Researcher: The target is Biogenesis of lysosome-related organelles complex 1 subunit 7, from Mucoraceae.

Target sequence: MSETLTEPGFNAVLGPAVLEIDQAISSVQKSQENLGKEIERLVAELELFTDIAEPPKLQPSLEKLVDTKNRLISTNKLLARTSERVERLQHELKRRQNQ

Starting minibinder sequence: DLEDAVRADKRALRHIKDAIEAIERLERDARELERRGGGSDAERAREIREILRDLRDDRRELAEEVRENEEIIEELEA

Structure prediction before any mutation:
């Protein structure tokens, strides 16, 4: 037996889940933007350091940090596309219910 | 400095994993609703299935990126 409440339409069933996903994706995107800025700041500091004196073990770590930064940028774009797809899904399911 | 960058990277990956799980739950719920709604407009049903397929592909791509980034973090910590 489902819940004692009258079972609502598609909007009521999916609305809370879609909102939860949108909020989670938005939080991830904001966190990744702040992370990206912090990583860019650290890379800039390392570049200044290499102009003065080159630390012996930072070059491979710098390359890995740049790789990680580029992957996070790509992930932010993918999450934005995913968020748009979630919104389209919600819209299409709401339209279906209105028929 | 370097440790701070690694820690921030791990935090971002954790949030991506949370998003992947939320997308997976939405896919399951949406598929159940789509099947219960039977008899709907064929064009809309096709479009909903395309969106769900695209979301599955996004989820898989996100998971692959997480795995690759975790490997880089392991190298940085070594």
């Amino acid at each position: 037996m489902s819940e004692t409440l009258t079972e609502p339409g598609f909007n009521a069933v999916l609305g809370p889940a879609v909102l939860e996903i949108d909020q989670a994706i938005s939080s991830v995107q904001k966190s990744q933007e702040n992370l990206g800025k912090e990583i860019e700041r650290l890379v800039a500091e390392l570049e200044l350091f290499t102009d003065i004196a080159e630390p012996p073990k930072l070059q491979p770590s710098l390359e890995k940090l740049v790789d990680t930064k580029n992957r996070l940028i790509s992930t932010n774009k993918l999450l934005a596309r995913t968020s748009e797809r979630v919104e389209r899904l919600q819209h299409e399911l709401k339209r279906r219910q209105n028929q | 400095d370097l440790e701070d960058a690694v820690r921030a990277d791990k935090r971002a990956l954790r949030h991506i994993k949370d998003a992947i799980e939320a997308i997976e739950r939405l896919e399951r719920d949406a598929r159940e609703l789509e099947r219960r709604g039977g008899g709907s407009d064929a064009e809309r049903a096709r479009e909903i299935r395309e969106i769900l397929r695209d979301l599955r592909d996004d989820r898989r791509e996100l998971a692959e990126e997480v795995r690759e980034n975790e490997e880089i973090i392991e190298e940085l910590e070594a």

Modeller: All structures and binding outcomes here are computed predictions, not measurements.

Researcher: What does p.Asp9Asn/p.Leu52Lys do? Asp9, in the binder's first helix, rests against target Thr68, and Leu52, in its second, against target Leu89.

Modeller: The pair is predicted to be severely damaging, and the variant cannot be placed reliably on the target. Lysine puts a charge where two leucines met, a plausible cost, though Asp9 loses its charge at the same time.

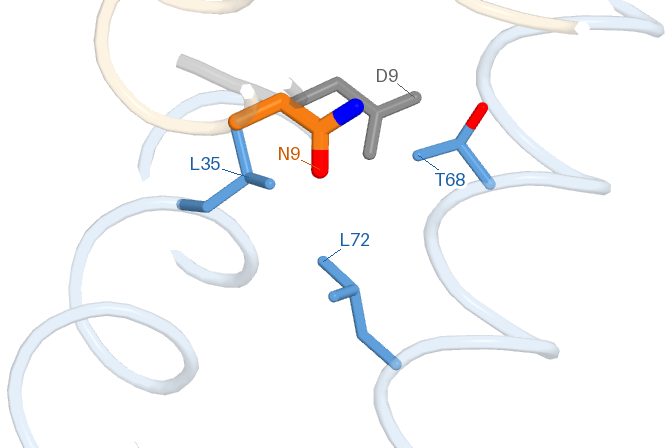
The p.Asp9Asn site near target Leu35, Thr68 and Leu72, with the old side chain gray, the new one orange and target residues blue. These views use one predicted model apiece and draw its polar contacts as dashes; some don't hold up in repeat predictions, and the text doesn't count them.

Researcher: And p.Ala8Pro/p.Glu47Trp? Binder Ala8 touches target Leu35, while Glu47 lies near the similarly charged target Glu92.

Modeller: The prediction is damaging, with no dependable binding position. Proline lacks the backbone hydrogen a helix needs, which may outweigh any relief from separating two acids.

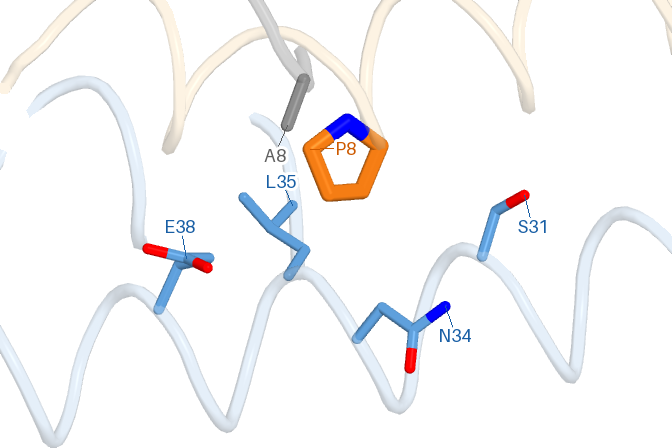
The p.Ala8Pro site with target Ser31, Asn34, Leu35 and Glu38.

Researcher: Take p.Asp9Phe/p.Ile16Asp. Binder Asp9 meets target Thr68, and Ile16 sits against target Val28 and Thr75.

Modeller: This variant is predicted to be damaging, and its placement is uncertain. An aspartate at 16 would be costly to bury against valine, although the ring at 9 may contribute.

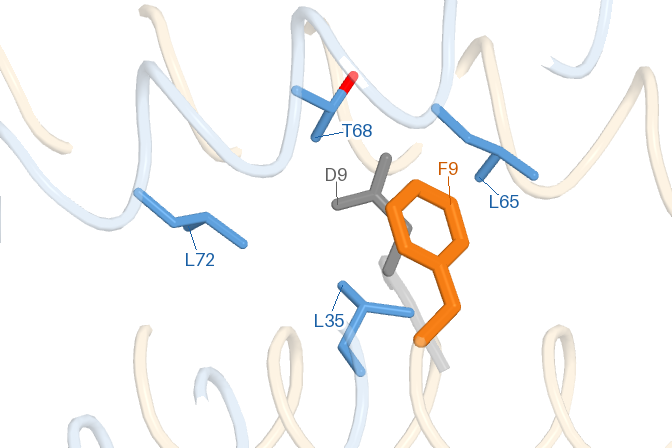
The p.Asp9Phe site among target Leu35, Leu65, Thr68 and Leu72.

Researcher: What about p.Leu33Ile/p.Leu52Ile? Binder Leu33 covers target Phe10, Val13 and Leu14, and Leu52 contacts target Leu89.

Modeller: Together they are predicted to be damaging, leaving no trustworthy complex. Isoleucine is as hydrophobic as leucine but branches closer to the backbone, so shape may matter at one or both sites.

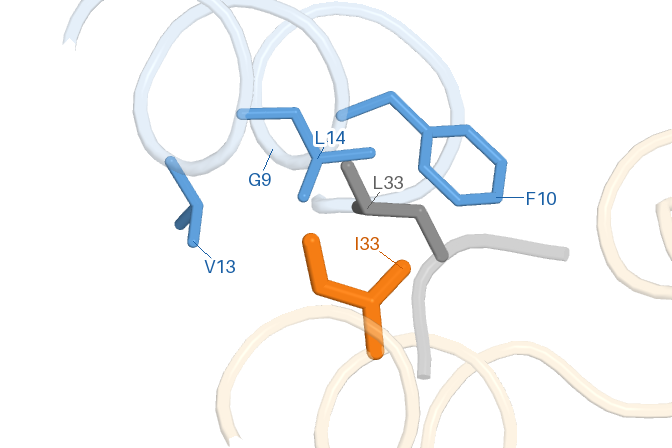
The p.Leu33Ile site beside target Phe10, Val13 and Leu14.

Researcher: How does p.Ile51Met/p.Glu65Gln fare? On the binder's second helix, Ile51 touches target Arg85, Arg88 and Leu89, and Glu65 forms a salt bridge with target Arg71.

Modeller: It is predicted to be tolerated, with no clear gain, so the starting design stays. Met51 contacts target Leu89 and Glu92, while Gln65 trades the salt bridge for hydrogen bonds to target Thr75. Binder hydrogen bonds to target Arg96 disappear. The gains and losses seem to balance.

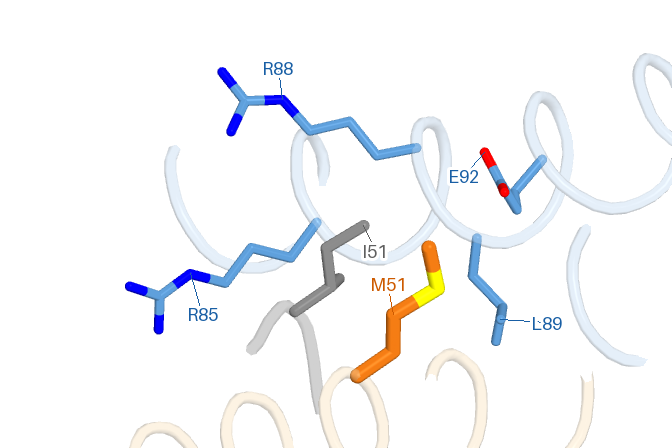
The p.Ile51Met site with target Arg85, Arg88, Leu89 and Glu92.

Researcher: Consider p.Asp9Phe/p.Glu34Arg. Binder Asp9 lies against target Thr68, and Glu34 has a backbone hydrogen bond with target Arg96.

Modeller: Heavy damage is predicted, and no convincing arrangement emerges. Arginine at 34 could repel target Arg96. Phenylalanine at 9 has now appeared in two damaging variants, but never alone.

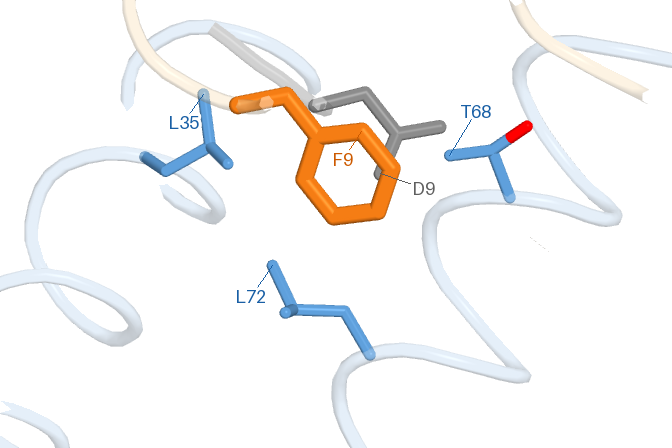
The p.Asp9Phe site facing target Leu35, Thr68 and Leu72.

Researcher: And p.Glu34Gln/p.Ile48Ala? Besides the backbone bond from binder Glu34 to target Arg96, this involves Ile48, which rests on target Glu92 and Leu93.

Modeller: These mutations are predicted to be damaging, with the docking left unresolved. Alanine probably leaves a gap where isoleucine fitted, and glutamine removes a negative charge near the target's arginine.

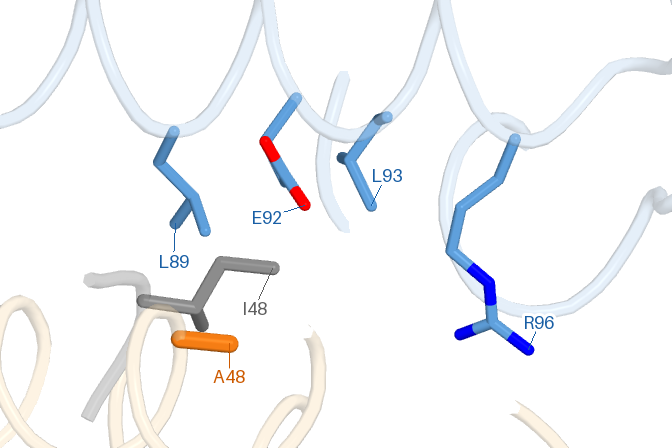
The p.Ile48Ala site with target Leu89, Glu92, Leu93 and Arg96.

Researcher: What happens with p.Leu26Ile/p.Arg36His? Binder Leu26 nestles among target Ala17, Ile21, Val86 and Leu89, whereas Arg36 only grazes target Val13.

Modeller: The variant is predicted to be tolerated and is not carried forward. The binder shifts, with Ile26 meeting target Ile21, Ile25 and Val86, and His36 making no lasting contact. This hydrophobic patch apparently accommodates either isomer.

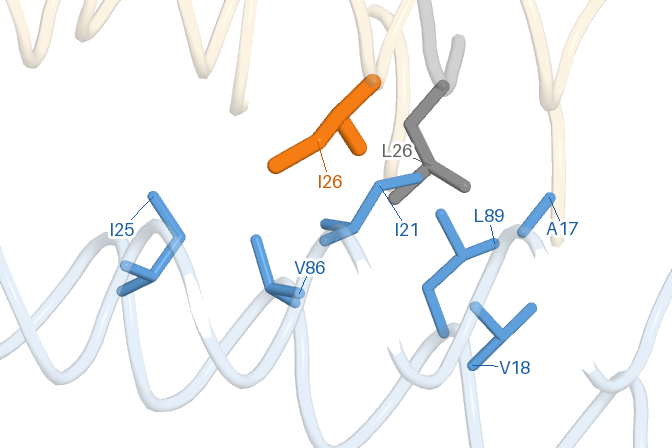
The p.Leu26Ile site among target Ala17, Ile21, Ile25, Val86 and Leu89.

Researcher: Next is p.Arg25Trp/p.Leu76Ile. Binder Arg25 brushes target Glu20, and Leu76, near the end of the second helix, contacts target Ser61, Lys64 and Leu65.

Modeller: The predicted effect is strongly damaging, and the binder's position becomes doubtful. Losing a positive charge near target Glu20 could matter, as could the altered branching at 76.

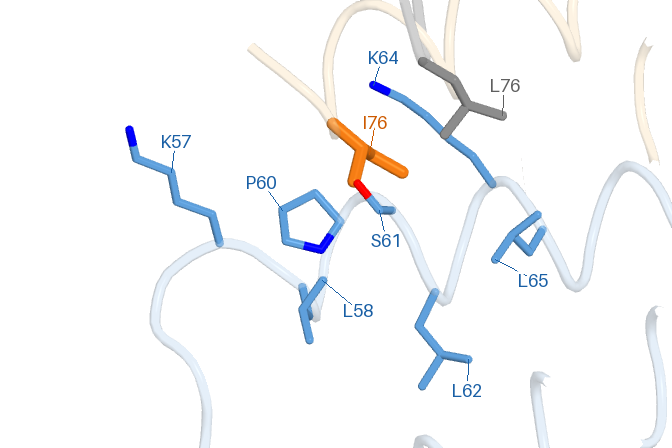
The p.Leu76Ile site near target Ser61, Lys64 and Leu65, with the variant overlaid on the earlier design's pose.

Researcher: What of p.Leu26Ile/p.Glu32Arg? Binder Leu26 again starts against target Ala17, Ile21, Val86 and Leu89, and Glu32 has no consistent target contact.

Modeller: This combination is predicted to be advantageous and becomes the best design so far. Ile26 now touches target Leu14, Ala17 and Val86, and the start of the binder's first helix picks up target Glu38. Arg32 makes no stable contact, so the contacts don't fully explain the gain. Since p.Leu26Ile was merely tolerated with another partner, it cannot take sole credit.

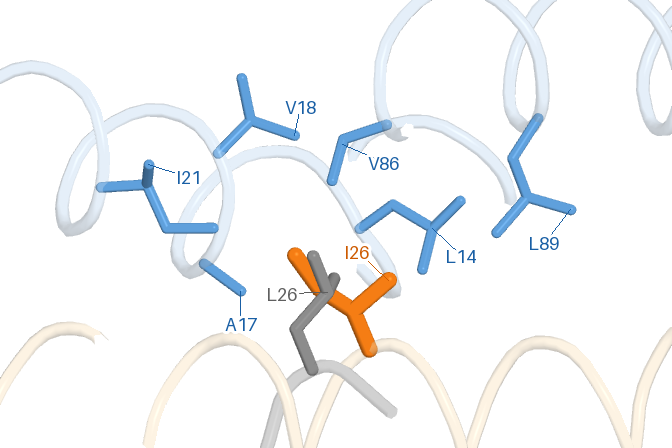
The p.Leu26Ile site with target Leu14, Ala17, Ile21, Val86 and Leu89.

Researcher: From that design, what does p.Arg11Tyr/p.Arg25Glu do? Binder Arg11 skims target Ser31 and Asn34, and Arg25 now has a salt bridge with target Glu20.

Modeller: It is predicted to be very damaging, with no reliable fit. Glutamate at 25 would turn attraction to target Glu20 into repulsion. Both variants that replace Arg25 fare badly, though each carries another mutation.

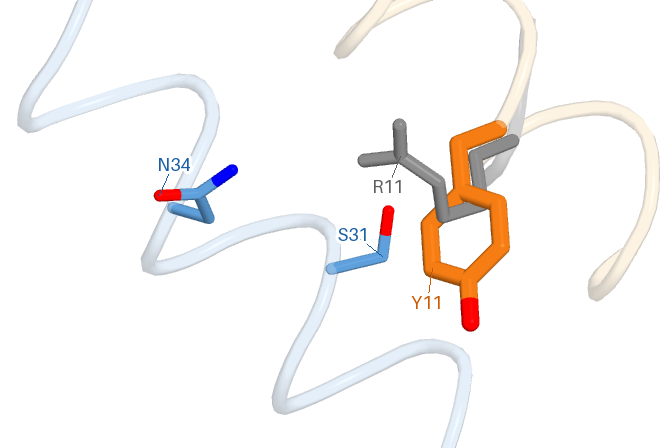
The p.Arg11Tyr site beside target Ser31 and Asn34.

Researcher: And p.Ala5Met/p.Ala8Tyr? Binder Ala5 touches target Glu38 and Leu65, while Ala8 touches target Asn34 and Leu35.

Modeller: Severe damage is predicted, and the complex is poorly defined. Enlarging two residues a helical turn apart may hold the binder's first helix away from the target.

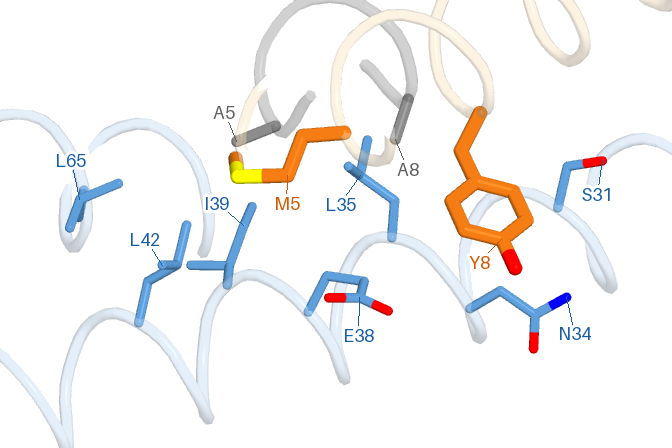
The p.Ala5Met/p.Ala8Tyr sites with target Asn34, Leu35, Glu38 and Leu65.

Researcher: How about p.Ala8Leu/p.Asp29Thr? Binder Ala8 sits against target Asn34 and Leu35, and Asp29 only just reaches target Val13.

Modeller: The pair is predicted to be highly advantageous, and both mutations join the best design so far. Leu8 lies against target Ser31 and Asn34, Thr29 against target Phe10 and Val13, and binder His15 gains target Gln23. Threonine removes a charge and offers a methyl group to a hydrophobic patch, while leucine may add surface without a ring's rigidity. Their shares cannot be separated.

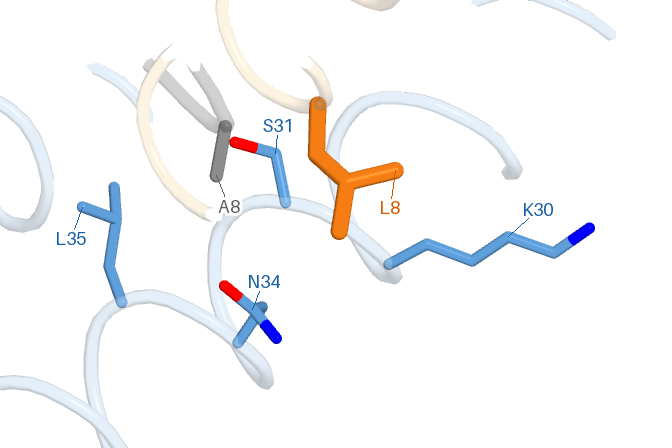
The p.Ala8Leu site with target Lys30, Ser31, Asn34 and Leu35.

Researcher: On that background, consider p.Arg11Glu/p.Ala12Phe. Binder Arg11 lightly touches target Ser27. Ala12 fits against target Ser27 and Val28, with a backbone hydrogen bond to the serine.

Modeller: The outcome is predicted to be badly damaging, without a credible docking position. The helices approach closely at 12, so phenylalanine probably has no room. The charge reversal at 11 may add to the cost.

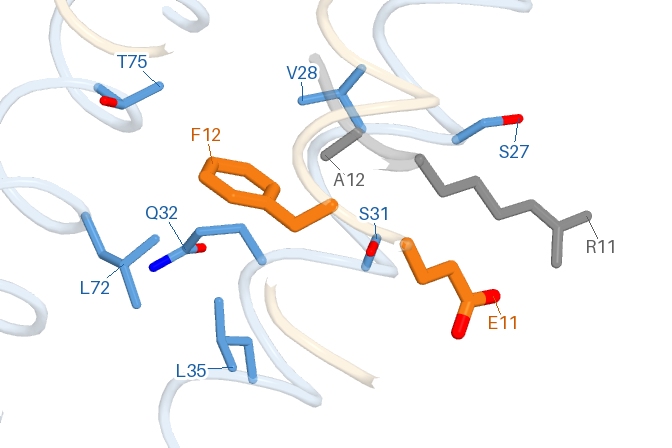
The p.Arg11Glu/p.Ala12Phe sites near target Ser27, Val28, Ser31 and Leu72.

Researcher: What about p.Leu8Phe/p.Ile26Thr? Binder Leu8 contacts target Ser31 and Asn34, and Ile26 is surrounded by target Phe10, Leu14, Ala17 and Val86.

Modeller: This is predicted to be strongly damaging, and no placement is secure. Threonine keeps isoleucine's branching but brings a hydroxyl into a hydrophobic cluster. A ring at 8 is also suspect, given the earlier tyrosine variant.

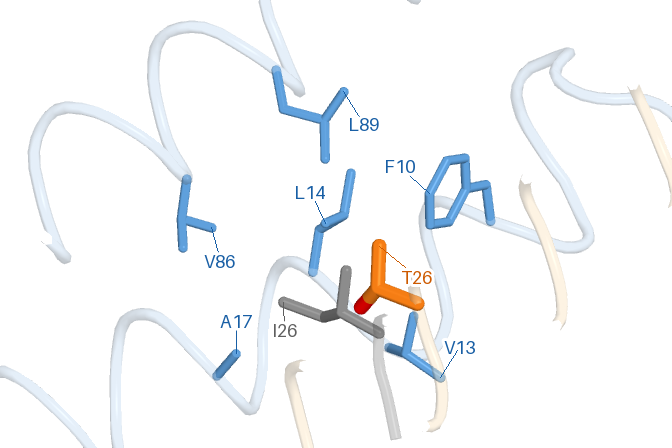
The p.Ile26Thr site among target Phe10, Leu14, Ala17 and Val86, with the variant overlaid on the earlier design's pose.

Researcher: And p.Asp9Ile/p.Asp54Glu? Binder Asp9 now has a backbone hydrogen bond with target Ser31, and Asp54 lies against target Arg85 in a salt bridge.

Modeller: The variant is predicted to be damaging. Ile9 touches target Leu35 and Thr68, and Glu54 bridges to both target Arg85 and Arg88. However, backbone hydrogen bonds involving target Ser27, Ser31 and Glu38 are lost, as is binder Leu8's contact with Ser31. The new contacts seem not to repay a disturbed first helix.

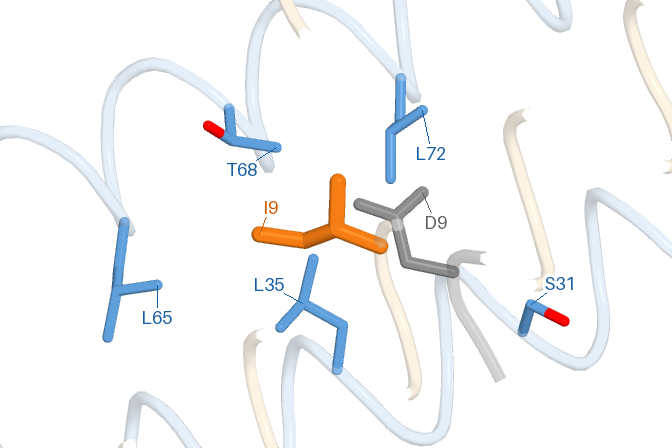
The p.Asp9Ile site with target Ser31, Leu35, Thr68 and Leu72.

Researcher: What does p.Asp54Ser/p.Ile72Ala do? Binder Asp54 has its salt bridge with target Arg85, and Ile72 rests along target Lys64 and Asp67.

Modeller: A large damaging effect is predicted. Ser54 still touches target Arg85 but cannot pair with its charge, and Ala72 only grazes target Thr68. The binder shifts, losing contacts with target Phe10, Gln23 and Leu89. Trimming two supports of the second helix probably unsettles the wider interface.

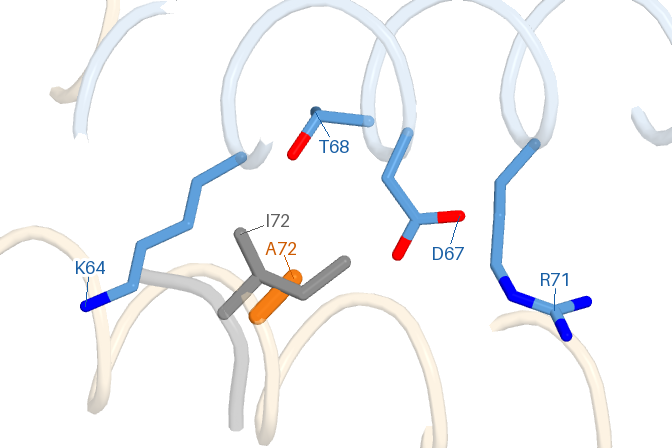
The p.Ile72Ala site with target Lys64, Asp67, Thr68 and Arg71.

Researcher: Which design is best overall?

Modeller: The one carrying p.Ala8Leu/p.Leu26Ile/p.Asp29Thr/p.Glu32Arg. It is predicted to be highly advantageous relative to the start, with a confidently modelled interface.

Final sequence: DLEDAVRLDKRALRHIKDAIEAIERIERTARRLERRGGGSDAERAREIREILRDLRDDRRELAEEVRENEEIIEELEA

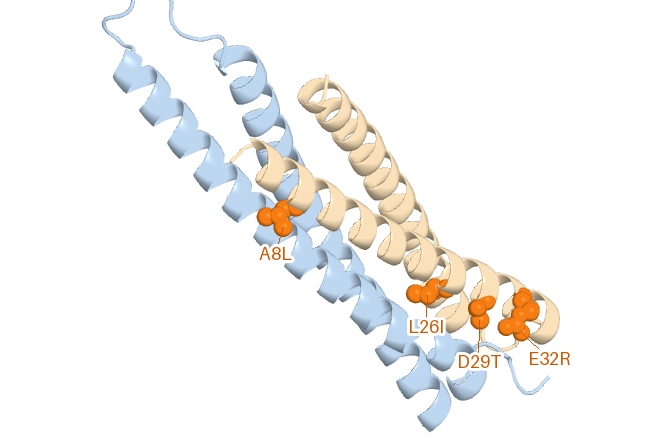
The final complex, with the target pale blue, the binder pale orange and side chains that differ from the start as orange spheres.

Researcher: So what does this target want from a binder?

Modeller: The predictions favor two helices with closely fitted hydrophobic side chains and well-placed acids, although paired mutations make each single preference an inference.

On the binder's first helix, they favor isoleucine or leucine at 26, with Thr29 and Leu33 helping to cover the patch around target Phe10, Val13 and Leu14. Position 12 appears best kept small and 16 hydrophobic, both against target Val28. Leucine suits 8, and every variant replacing Asp9 or Arg25 fares worse.

On the second helix, they favor acids facing the target's arginines: binder Asp54, Asp58 and Glu61 at target Arg81 and Arg85, and binder Glu68 at target Arg71. Binder Glu65 also pairs with Arg71, though glutamine there is tolerated. Hydrophobic side chains at binder 48, 51, 55, 62, 72 and 76 line the rest of that face.

The predictions argue against proline in the first helix, aromatic rings at binder 8, 9 or 12, polar or charged groups at 16, 26 or 52, an acid at 25, and shrinking Ile48 or Ile72 to alanine.